User: The target is the MI domain of Arabidopsis thaliana MA3 domain-containing translation regulatory factor 3, and the binder is an antibody Fv.

Target: RFKEDIVTIIHEYFNSDDIPELIRSLEDLGAPEYNPIFLKKLITLALDRKNHEKEMASVLLSSLHIEMFTTEDVADGFVMLLESAEDTALDILDASNELALFLARAVIDDVLAPFNLEEISS

Starting design: VH: QVQLVQSGAEVKKPGASVKVSCKAFGYTFTRYVLHWVRQAPGQGLEWVGWIYPERGKTKYAQKFQGRVTMTRDTSISTAYMELSRLRSDDTAVYYCARFIVTNDYGGFDVWGQGTMVTVSS VL: DIQMTQSPSSVSASVGDRVTIACRASQDISDDLNWYQQRPGKAPQLLIYAADTLESGVPSRFSGSGSGTDFTLTINSLQPEDFATYYCQQDGSLPYTFGGGTKLEIK

Structure prediction before any mutation:
Amino acid sequence: RFKEDIVTIIHEYFNSDDIPELIRSLEDLGAPEYNPIFLKKLITLALDRKNHEKEMASVLLSSLHIEMFTTEDVADGFVMLLESAEDTALDILDASNELALFLARAVIDDVLAPFNLEEISS
Amino acid sequence: QVQLVQSGAEVKKPGASVKVSCKAFGYTFTRYVLHWVRQAPGQGLEWVGWIYPERGKTKYAQKFQGRVTMTRDTSISTAYMELSRLRSDDTAVYYCARFIVTNDYGGFDVWGQGTMVTVSS
Amino acid sequence: DIQMTQSPSSVSASVGDRVTIACRASQDISDDLNWYQQRPGKAPQLLIYAADTLESGVPSRFSGSGSGTDFTLTINSLQPEDFATYYCQQDGSLPYTFGGGTKLEIK
Repeated sequence: RFKEDIVTIIHEYFNSDDIPELIRSLEDLGAPEYNPIFLKKLITLALDRKNHEKEMASVLLSSLHIEMFTTEDVADGFVMLLESAEDTALDILDASNELALFLARAVIDDVLAPFNLEEISS
Repeated sequence: QVQLVQSGAEVKKPGASVKVSCKAFGYTFTRYVLHWVRQAPGQGLEWVGWIYPERGKTKYAQKFQGRVTMTRDTSISTAYMELSRLRSDDTAVYYCARFIVTNDYGGFDVWGQGTMVTVSS
Repeated sequence: DIQMTQSPSSVSASVGDRVTIACRASQDISDDLNWYQQRPGKAPQLLIYAADTLESGVPSRFSGSGSGTDFTLTINSLQPEDFATYYCQQDGSLPYTFGGGTKLEIK
């Protein structure tokens, strides 16, 4: 159910560009152990969208890191995403290149430290 | 070596408060959500709430809202649950448990040994 | 809240027997179902998560199956250490809820 609700919240965000509302919805779910899964779903759904929604996803990650997510939540989410992309690479063209761009953006935005890249790439 | 160690049994009178501690060993205390679950004698398990130690955020089951407070001291890797205005039906073993999410699925992978709280007049 | 119903409430069996325990959710929880073993006087221990995945260190005689609302824990060739109470638990939504338990007793 959390996983279904996360997807709904992300779709609503892509339609509304309303970060405060997304944060409120996520707080209402009340399961911070799923924060890494939220990141995984956010980026996965953004990969099927246009550049505008991809930018919205990166902006949201920065806001979530400030408000709710730890750096460890973000790092764990990227690890899960990369493991999943390896299993499903045939379903999403250029997935590894696009994931690398999201990862680089997270470092640029200070959502991840360069040190975290060692953890993620291992 | 990953371990949660809880404080000892308590006997309380109705109307009193109890504070149970839960100390973490062998893992980074602040990385995982810690839950509290209780079990009345001869009964099943009931979720009380969680604390996320990194920022101290909490969520409580509606039944306990207003009577339970969960805190932590990250310098000693210890979580606390305080339950106030005790009644006889709060008599239970109180467990702390770590919730971990692996490969998109979760579970309570580590439990404390439990703390018996007895409320009797 | 999602209600979790276990059956039977108790079962008597002998070492070497095969035992099956059922768990039913009041609404669809997909595969967000865990199983725990609790020995008398001890805390529960995670056996199975995601309905069918064994936790590390759990013997292969334990297996789980099911999806949606109906779930099963099976223990093949019971050992003396398997006599305990077993609980299912859903983690698809808060509050996390547990079944009422199935006590497995020696015959």

How does this design sit on the target?

Model: Every structure and binding outcome here is computed rather than measured. Numbering is sequential along each chain. Binder residues are marked HC (heavy chain) or LC (light chain), and unmarked residues belong to the target.

HC V33, HC W50 and HC Y52 gather around target P32, while HC H35 and LC Y96 hydrogen-bond to E33. The third LC loop meets F2 and Y34, and HC R55 bonds to the backbone around I66. Salt bridges join HC R31 to D76, HC D104 to K40 and LC D32 to K3. Each trial is compared with the template, the best design so far.

User: What happens with HC N to G at position 103 and LC D to S at position 91?

Model: The pair is predicted to bind better and becomes the template. HC N103 only grazes E83, and glycine instead brushes I37 and M80. LC S91 keeps the backbone hydrogen bond to Y34. These contacts do not explain the gain, and neither mutation can be credited alone.

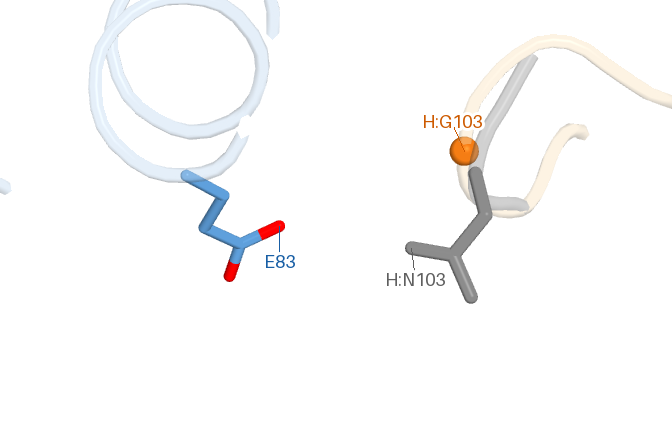
HC N to G at position 103 near E83, with the old side chain gray, the new residue orange and the target blue. Only one of the repeated predictions is pictured each time, with dashes for its possible hydrogen bonds; some don't hold up in repeat predictions, and the text doesn't count them.

User: And LC S to N at position 91?

Model: Predicted binding is about the same, so serine stays. Asparagine keeps the backbone bond to Y34 and adds another hydrogen bond to it. Elsewhere, HC Y52 gains a bond to T70 and HC R55 loses contact with M68. The extra bonds bring no net benefit.

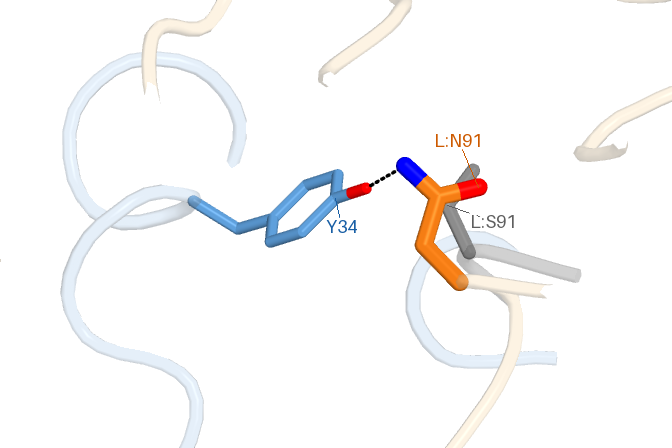
LC S to N at position 91 beside target Y34.

User: What about HC F to Y at position 99?

Model: This is expected to be a weaker binder and is dropped. Both rings lie against E33 and Y34, and tyrosine adds a hydrogen bond to Y34, while HC Y52 loses its packing with T70. Accommodating a polar hydroxyl here may cost more than the bond returns.

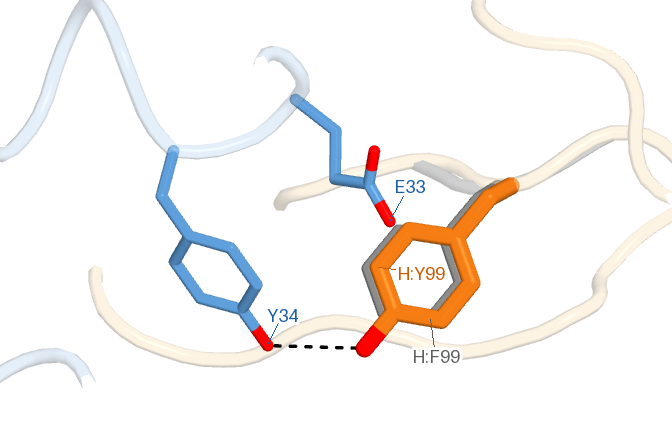
HC F to Y at position 99 with target E33 and Y34.

User: Suppose LC S to N at position 91 comes with LC G to A at position 92?

Model: The result is level by the score, and the template stands. LC N91 again adds a bond to Y34, and LC A92 touches R1 while preserving the backbone bond to F2. HC R31 gains a salt bridge to E119, but packing lost at T70, G30 and F2 may offset these additions.

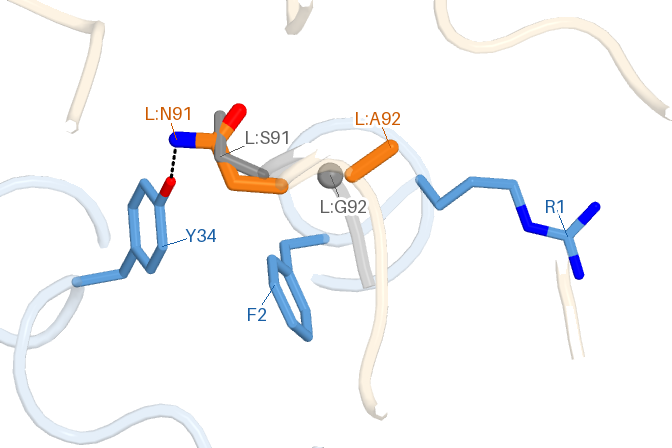
LC S to N at position 91 and G to A at position 92, with target R1, F2 and Y34.

User: How about HC G to D at position 56 with HC G to N at position 103?

Model: By the model, this is about as likely to bind, so neither is kept. HC position 56 has no stable target contact either way, and HC N103 gives up glycine's faint touch on I37 and M80. Since restoring asparagine shows no clear cost, LC S91 may matter more in the first trial, though the accompanying mutation leaves that uncertain.

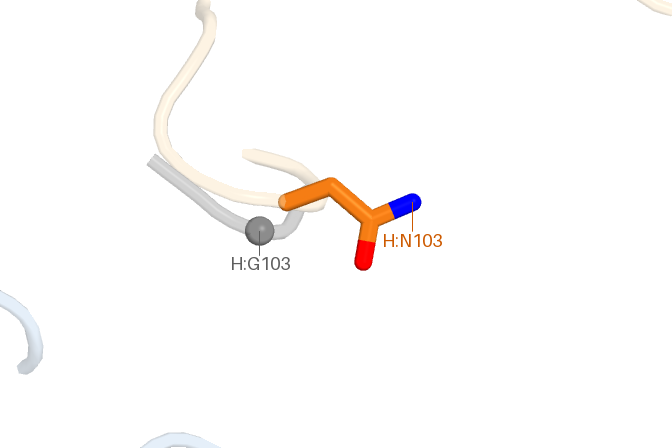
HC G to N at position 103, with no target residue near enough to show.

User: What do HC R to K at position 55 and LC S to R at position 93 do?

Model: They make the design slightly inferior by the score and are set aside. Lysine retains the backbone bonds to H65 and I66 but loses the one to F69. LC R93 presses against R1 and F2, which serine only skims, placing a positive charge near that of R1. Either change could be responsible.

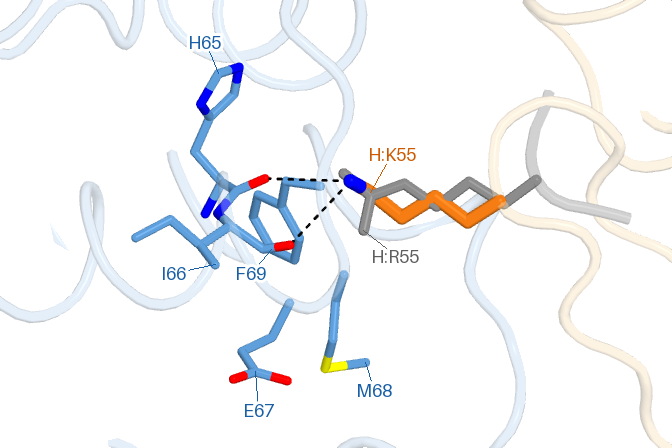
HC R to K at position 55 along target H65 through F69.

User: And LC G to D at position 92 with LC Y to H at position 96?

Model: This design is predicted to bind far worse and is discarded. LC D92 keeps the backbone bond to F2 and adds one to the R1 backbone. LC H96 still meets F2 but lacks tyrosine's hydrogen bond to E33. That loss is a plausible cause, although HC R55 also loses contacts and HC E54 approaches the like-charged E72.

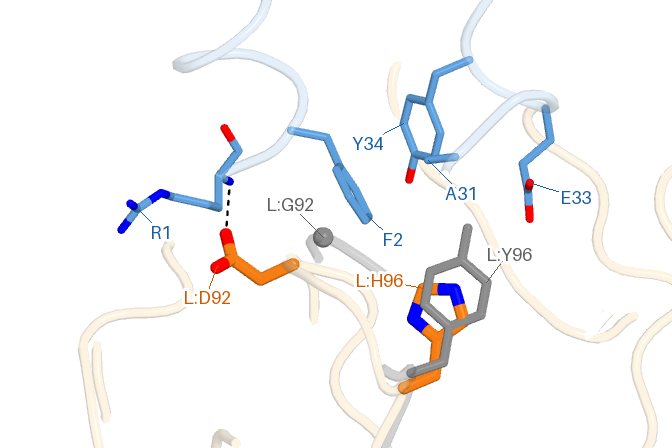
LC G to D at position 92 and Y to H at position 96, near target R1, F2, E33 and Y34.

User: What about HC Y to K at position 52?

Model: The model makes it slightly less likely to bind, so tyrosine remains. Lysine stays against P32 and turns the hydrogen bond with D73 into a salt bridge, but gives up T70. HC R55 also loses its bond to F69. The charge pair apparently falls just short of replacing the ring.

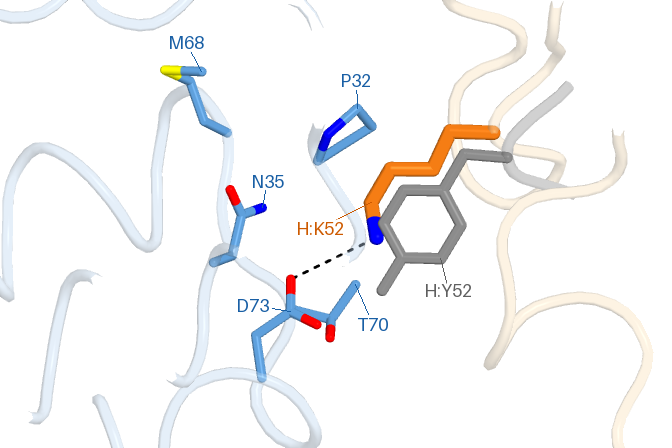
HC Y to K at position 52 among target P32, T70 and D73.

User: How do HC E to H at position 54 and HC D to E at position 104 fare?

Model: Expected binding hardly changes, and neither is carried forward. Histidine rests against T70 as glutamate does. The longer HC E104 keeps the links to K3 and K40, reaches I37 and adds a salt bridge to K41. Contacts lost by HC Y52 and HC R55 may cancel any benefit.

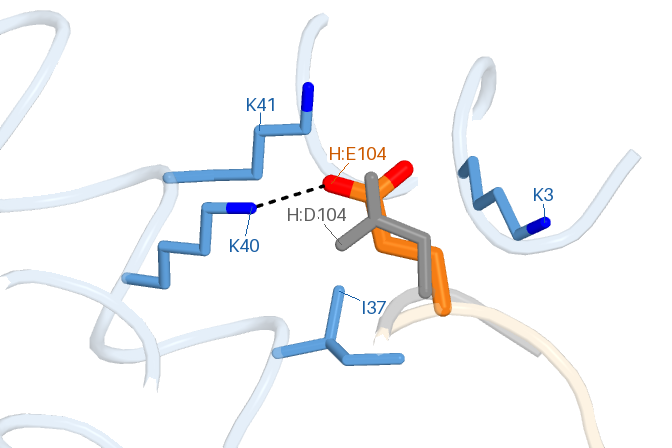
HC D to E at position 104 with target K3, I37, K40 and K41.

User: What follows from HC V to I at position 101 and LC G to A at position 92?

Model: A slightly stronger binder is expected, and both mutations enter the template. Valine contacts E33 and I37, whereas isoleucine contacts Y34, I37 and M80. LC A92 preserves the backbone bond to F2. A larger aliphatic side chain may suit that hydrophobic patch, but this trial does not separate the mutations.

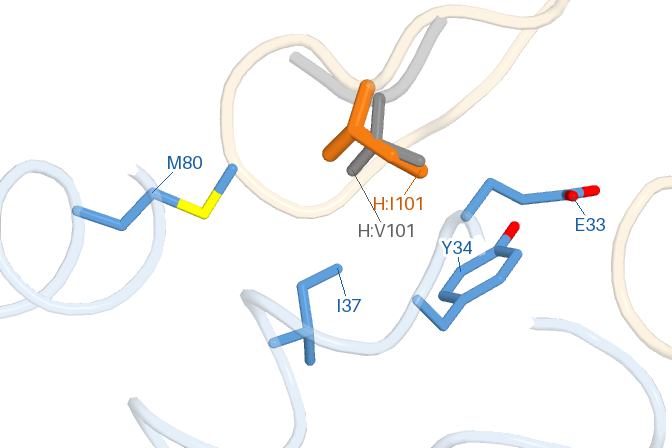
HC V to I at position 101 with target E33, Y34, I37 and M80.

User: And LC D to W at position 32 with LC S to E at position 93?

Model: The pair is far inferior by the score and is not adopted. In the template, LC D32 forms a salt bridge with K3 and LC S93 touches R1. The variant cannot be placed reliably, so its contacts are unknown. Replacing the partner of K3 with a bulky neutral ring is one possible cause.

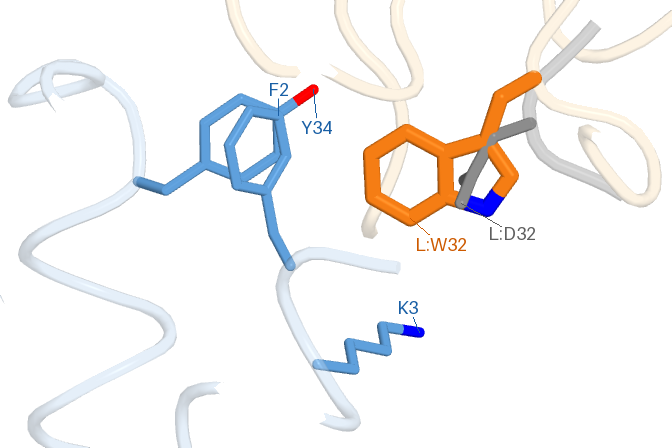
LC D to W at position 32 near target F2, K3 and Y34.

User: What does LC Y to R at position 96 do?

Model: It is predicted to bind worse, so the template keeps tyrosine. Arginine maintains contact with F2 and replaces the hydrogen bond to E33 with a salt bridge, while packing elsewhere at M68, M80 and R1 disappears. Together with the histidine variant, this suggests the site prefers a ring whose polar tip reaches E33.

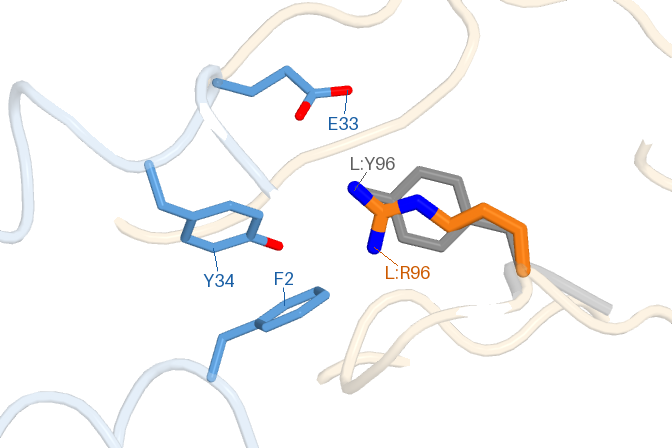
LC Y to R at position 96 with target F2, E33 and Y34.

User: How about HC Y to H at position 52 and HC K to N at position 57?

Model: The design is roughly equal by the score, leaving the template unchanged. Histidine holds on to P32 but loses T70 and the bond to D73, and HC N57 drops a marginal contact with E27. The D73 bond therefore seems dispensable in this combination.

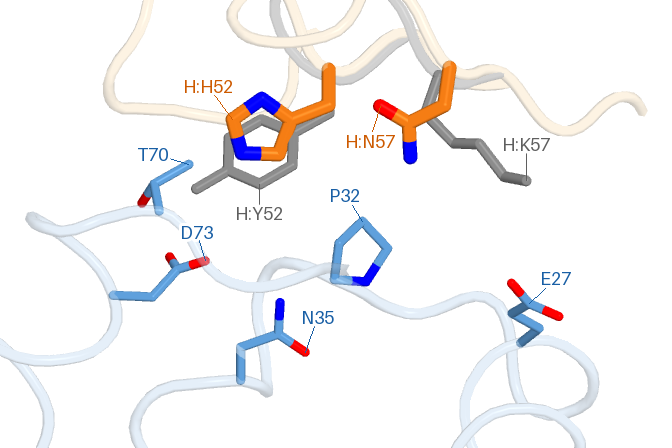
HC Y to H at position 52 and K to N at position 57, with target E27, P32, T70 and D73.

User: What happens with HC F to H at position 99 and LC Q to E at position 27?

Model: By the model, this is far less likely to bind, and both are dropped. HC F99 lies against E33 and Y34, while LC Q27 only grazes R1. No dependable arrangement emerges for the variant. Both polar replacements at HC position 99 accompany a decline, hinting at a need for a nonpolar ring, though the LC mutation may contribute here.

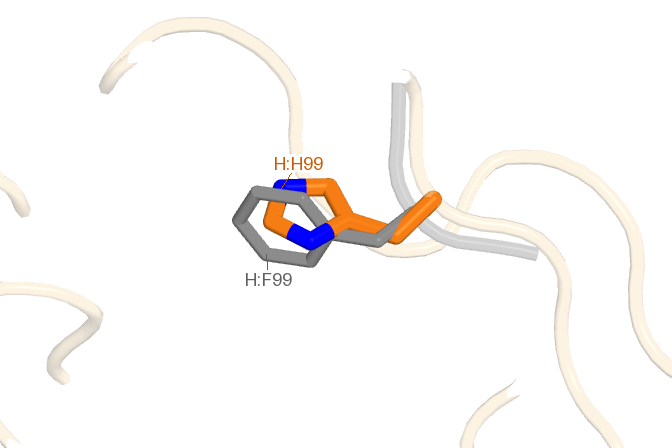
HC F to H at position 99, with the old binder overlaid on the new pose and no target residue close enough to draw.

User: And HC V to Y at position 33 with HC R to Y at position 55?

Model: Expect a far weaker binder, so the template stays. HC V33 fits against P32 and E33, and HC R55 bonds to the backbone of H65, I66 and F69. The new placement is too uncertain to assign contacts. Tyrosine might crowd the space valine fills, but that effect is not isolated.

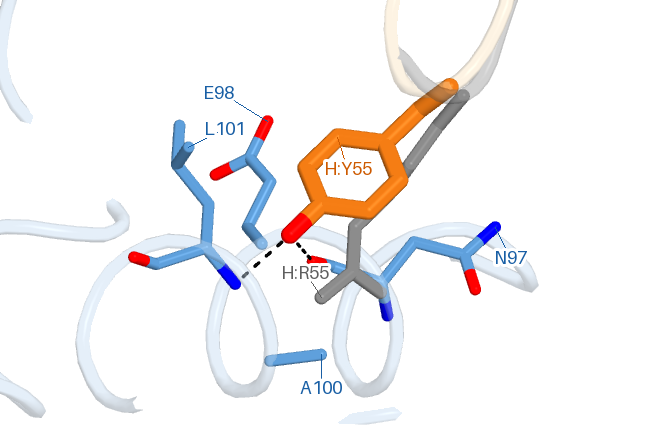
HC R to Y at position 55, with the old binder overlaid on the new pose near target N97, E98, A100 and L101.

User: What about LC D to V at position 28?

Model: Predicted binding is essentially unchanged, and aspartate stays. Both residues bond to R1 through their own backbone, which may explain why the side chain matters little.

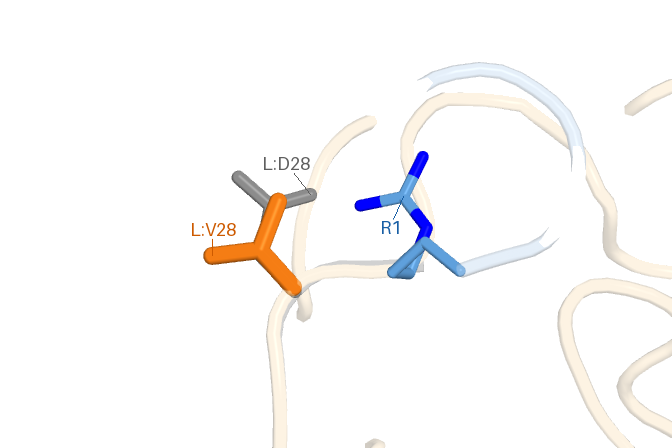
LC D to V at position 28 beside target R1.

User: How do HC Y to N at position 52 and LC S to A at position 91 fare?

Model: They are inferior by the score and are left out. LC A91 retains the backbone bond to Y34, but HC N52 loses T70 and D73 and scarcely reaches P32. Lysine and histidine both keep P32 with little or no cost, so that packing may be what counts, although the LC mutation could share the blame.

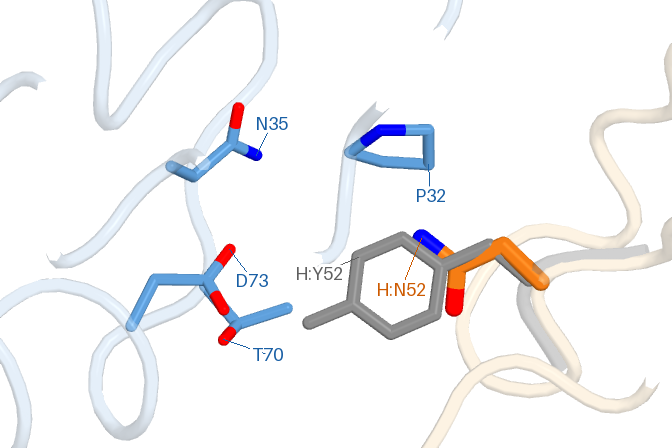
HC Y to N at position 52 with target P32, N35, T70 and D73.

User: What does HC R to L at position 55 do?

Model: It is predicted to bind better and becomes the template. Leucine gives up arginine's backbone bonds and M68 contact, settling against T70. HC K57 gains a bond to the E67 backbone, while HC I101 loses I37 and M80. Compact nonpolar packing may cost less than holding a flexible, charged arginine in place, though the contacts alone do not establish this.

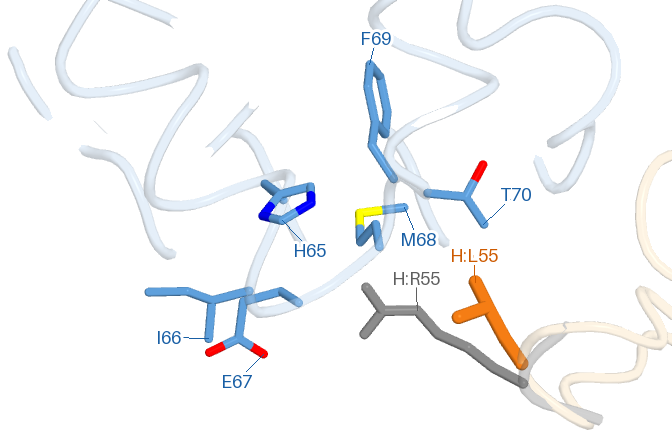
HC R to L at position 55 along target H65 through T70.

User: And HC L to N at position 55 with LC A to Y at position 92?

Model: This is far less likely to bind, by the model, and neither is kept. HC N55 only brushes M68 and T70. LC Y92 still touches R1 and gains a bond to E4, but loses the backbone bond to F2. HC H35 also loses its bond to E33. The bulky ring may displace the loop, and losing leucine's packing may add to the cost.

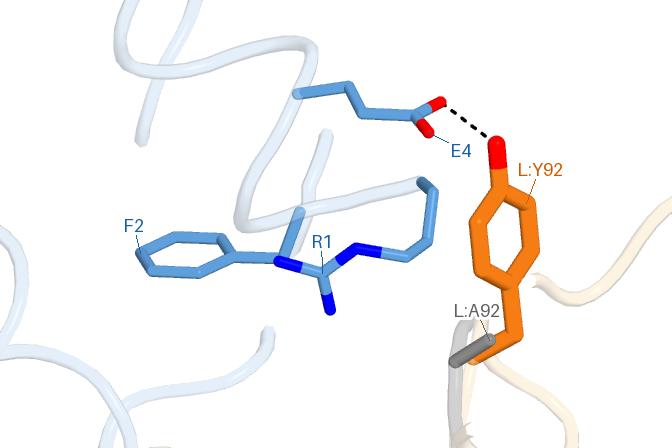
LC A to Y at position 92 with target R1, F2 and E4.

User: Which design is best overall, and what does this target want?

Model: The best carries HC R to L at position 55, V to I at position 101 and N to G at position 103, plus LC D to S at position 91 and G to A at position 92. It is predicted to bind far better than the start, with moderate confidence in the modelled interface.

Final design: VH: QVQLVQSGAEVKKPGASVKVSCKAFGYTFTRYVLHWVRQAPGQGLEWVGWIYPELGKTKYAQKFQGRVTMTRDTSISTAYMELSRLRSDDTAVYYCARFIITGDYGGFDVWGQGTMVTVSS VL: DIQMTQSPSSVSASVGDRVTIACRASQDISDDLNWYQQRPGKAPQLLIYAADTLESGVPSRFSGSGSGTDFTLTINSLQPEDFATYYCQQSASLPYTFGGGTKLEIK

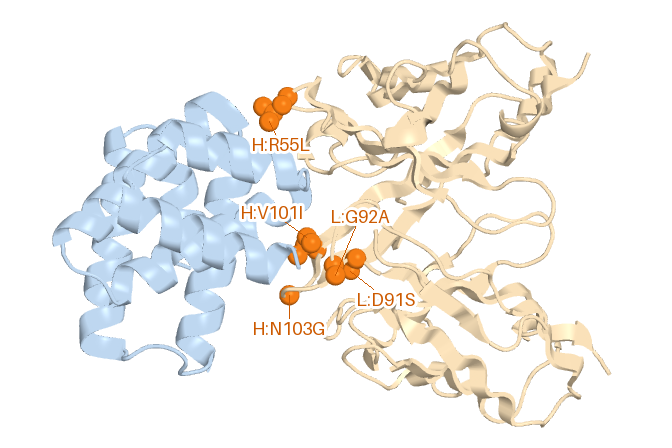
The whole final complex, with the target pale blue, the binder pale orange and side chains that differ from the start as orange spheres.

The predictions favor close packing around target P32, E33 and Y34: a small HC V33, rings at HC positions 50 and 52, a nonpolar HC F99 and an aliphatic HC I101. HC H35 and LC Y96 supply hydrogen bonds to E33. They also favor leucine at HC position 55 against T70, and a small residue at LC position 92 that preserves the backbone bond to F2. The salt bridges to K3, K40 and D76 persist, though none is tested alone.

The predictions argue against swapping HC Y52 or LC Y96 for a positive side chain, or adding polarity at HC position 99. Bulky rings at HC position 33 and LC positions 32 and 92 also look risky, on evidence from paired mutations. Across these trials, fit appears to matter more than an extra hydrogen bond or salt bridge.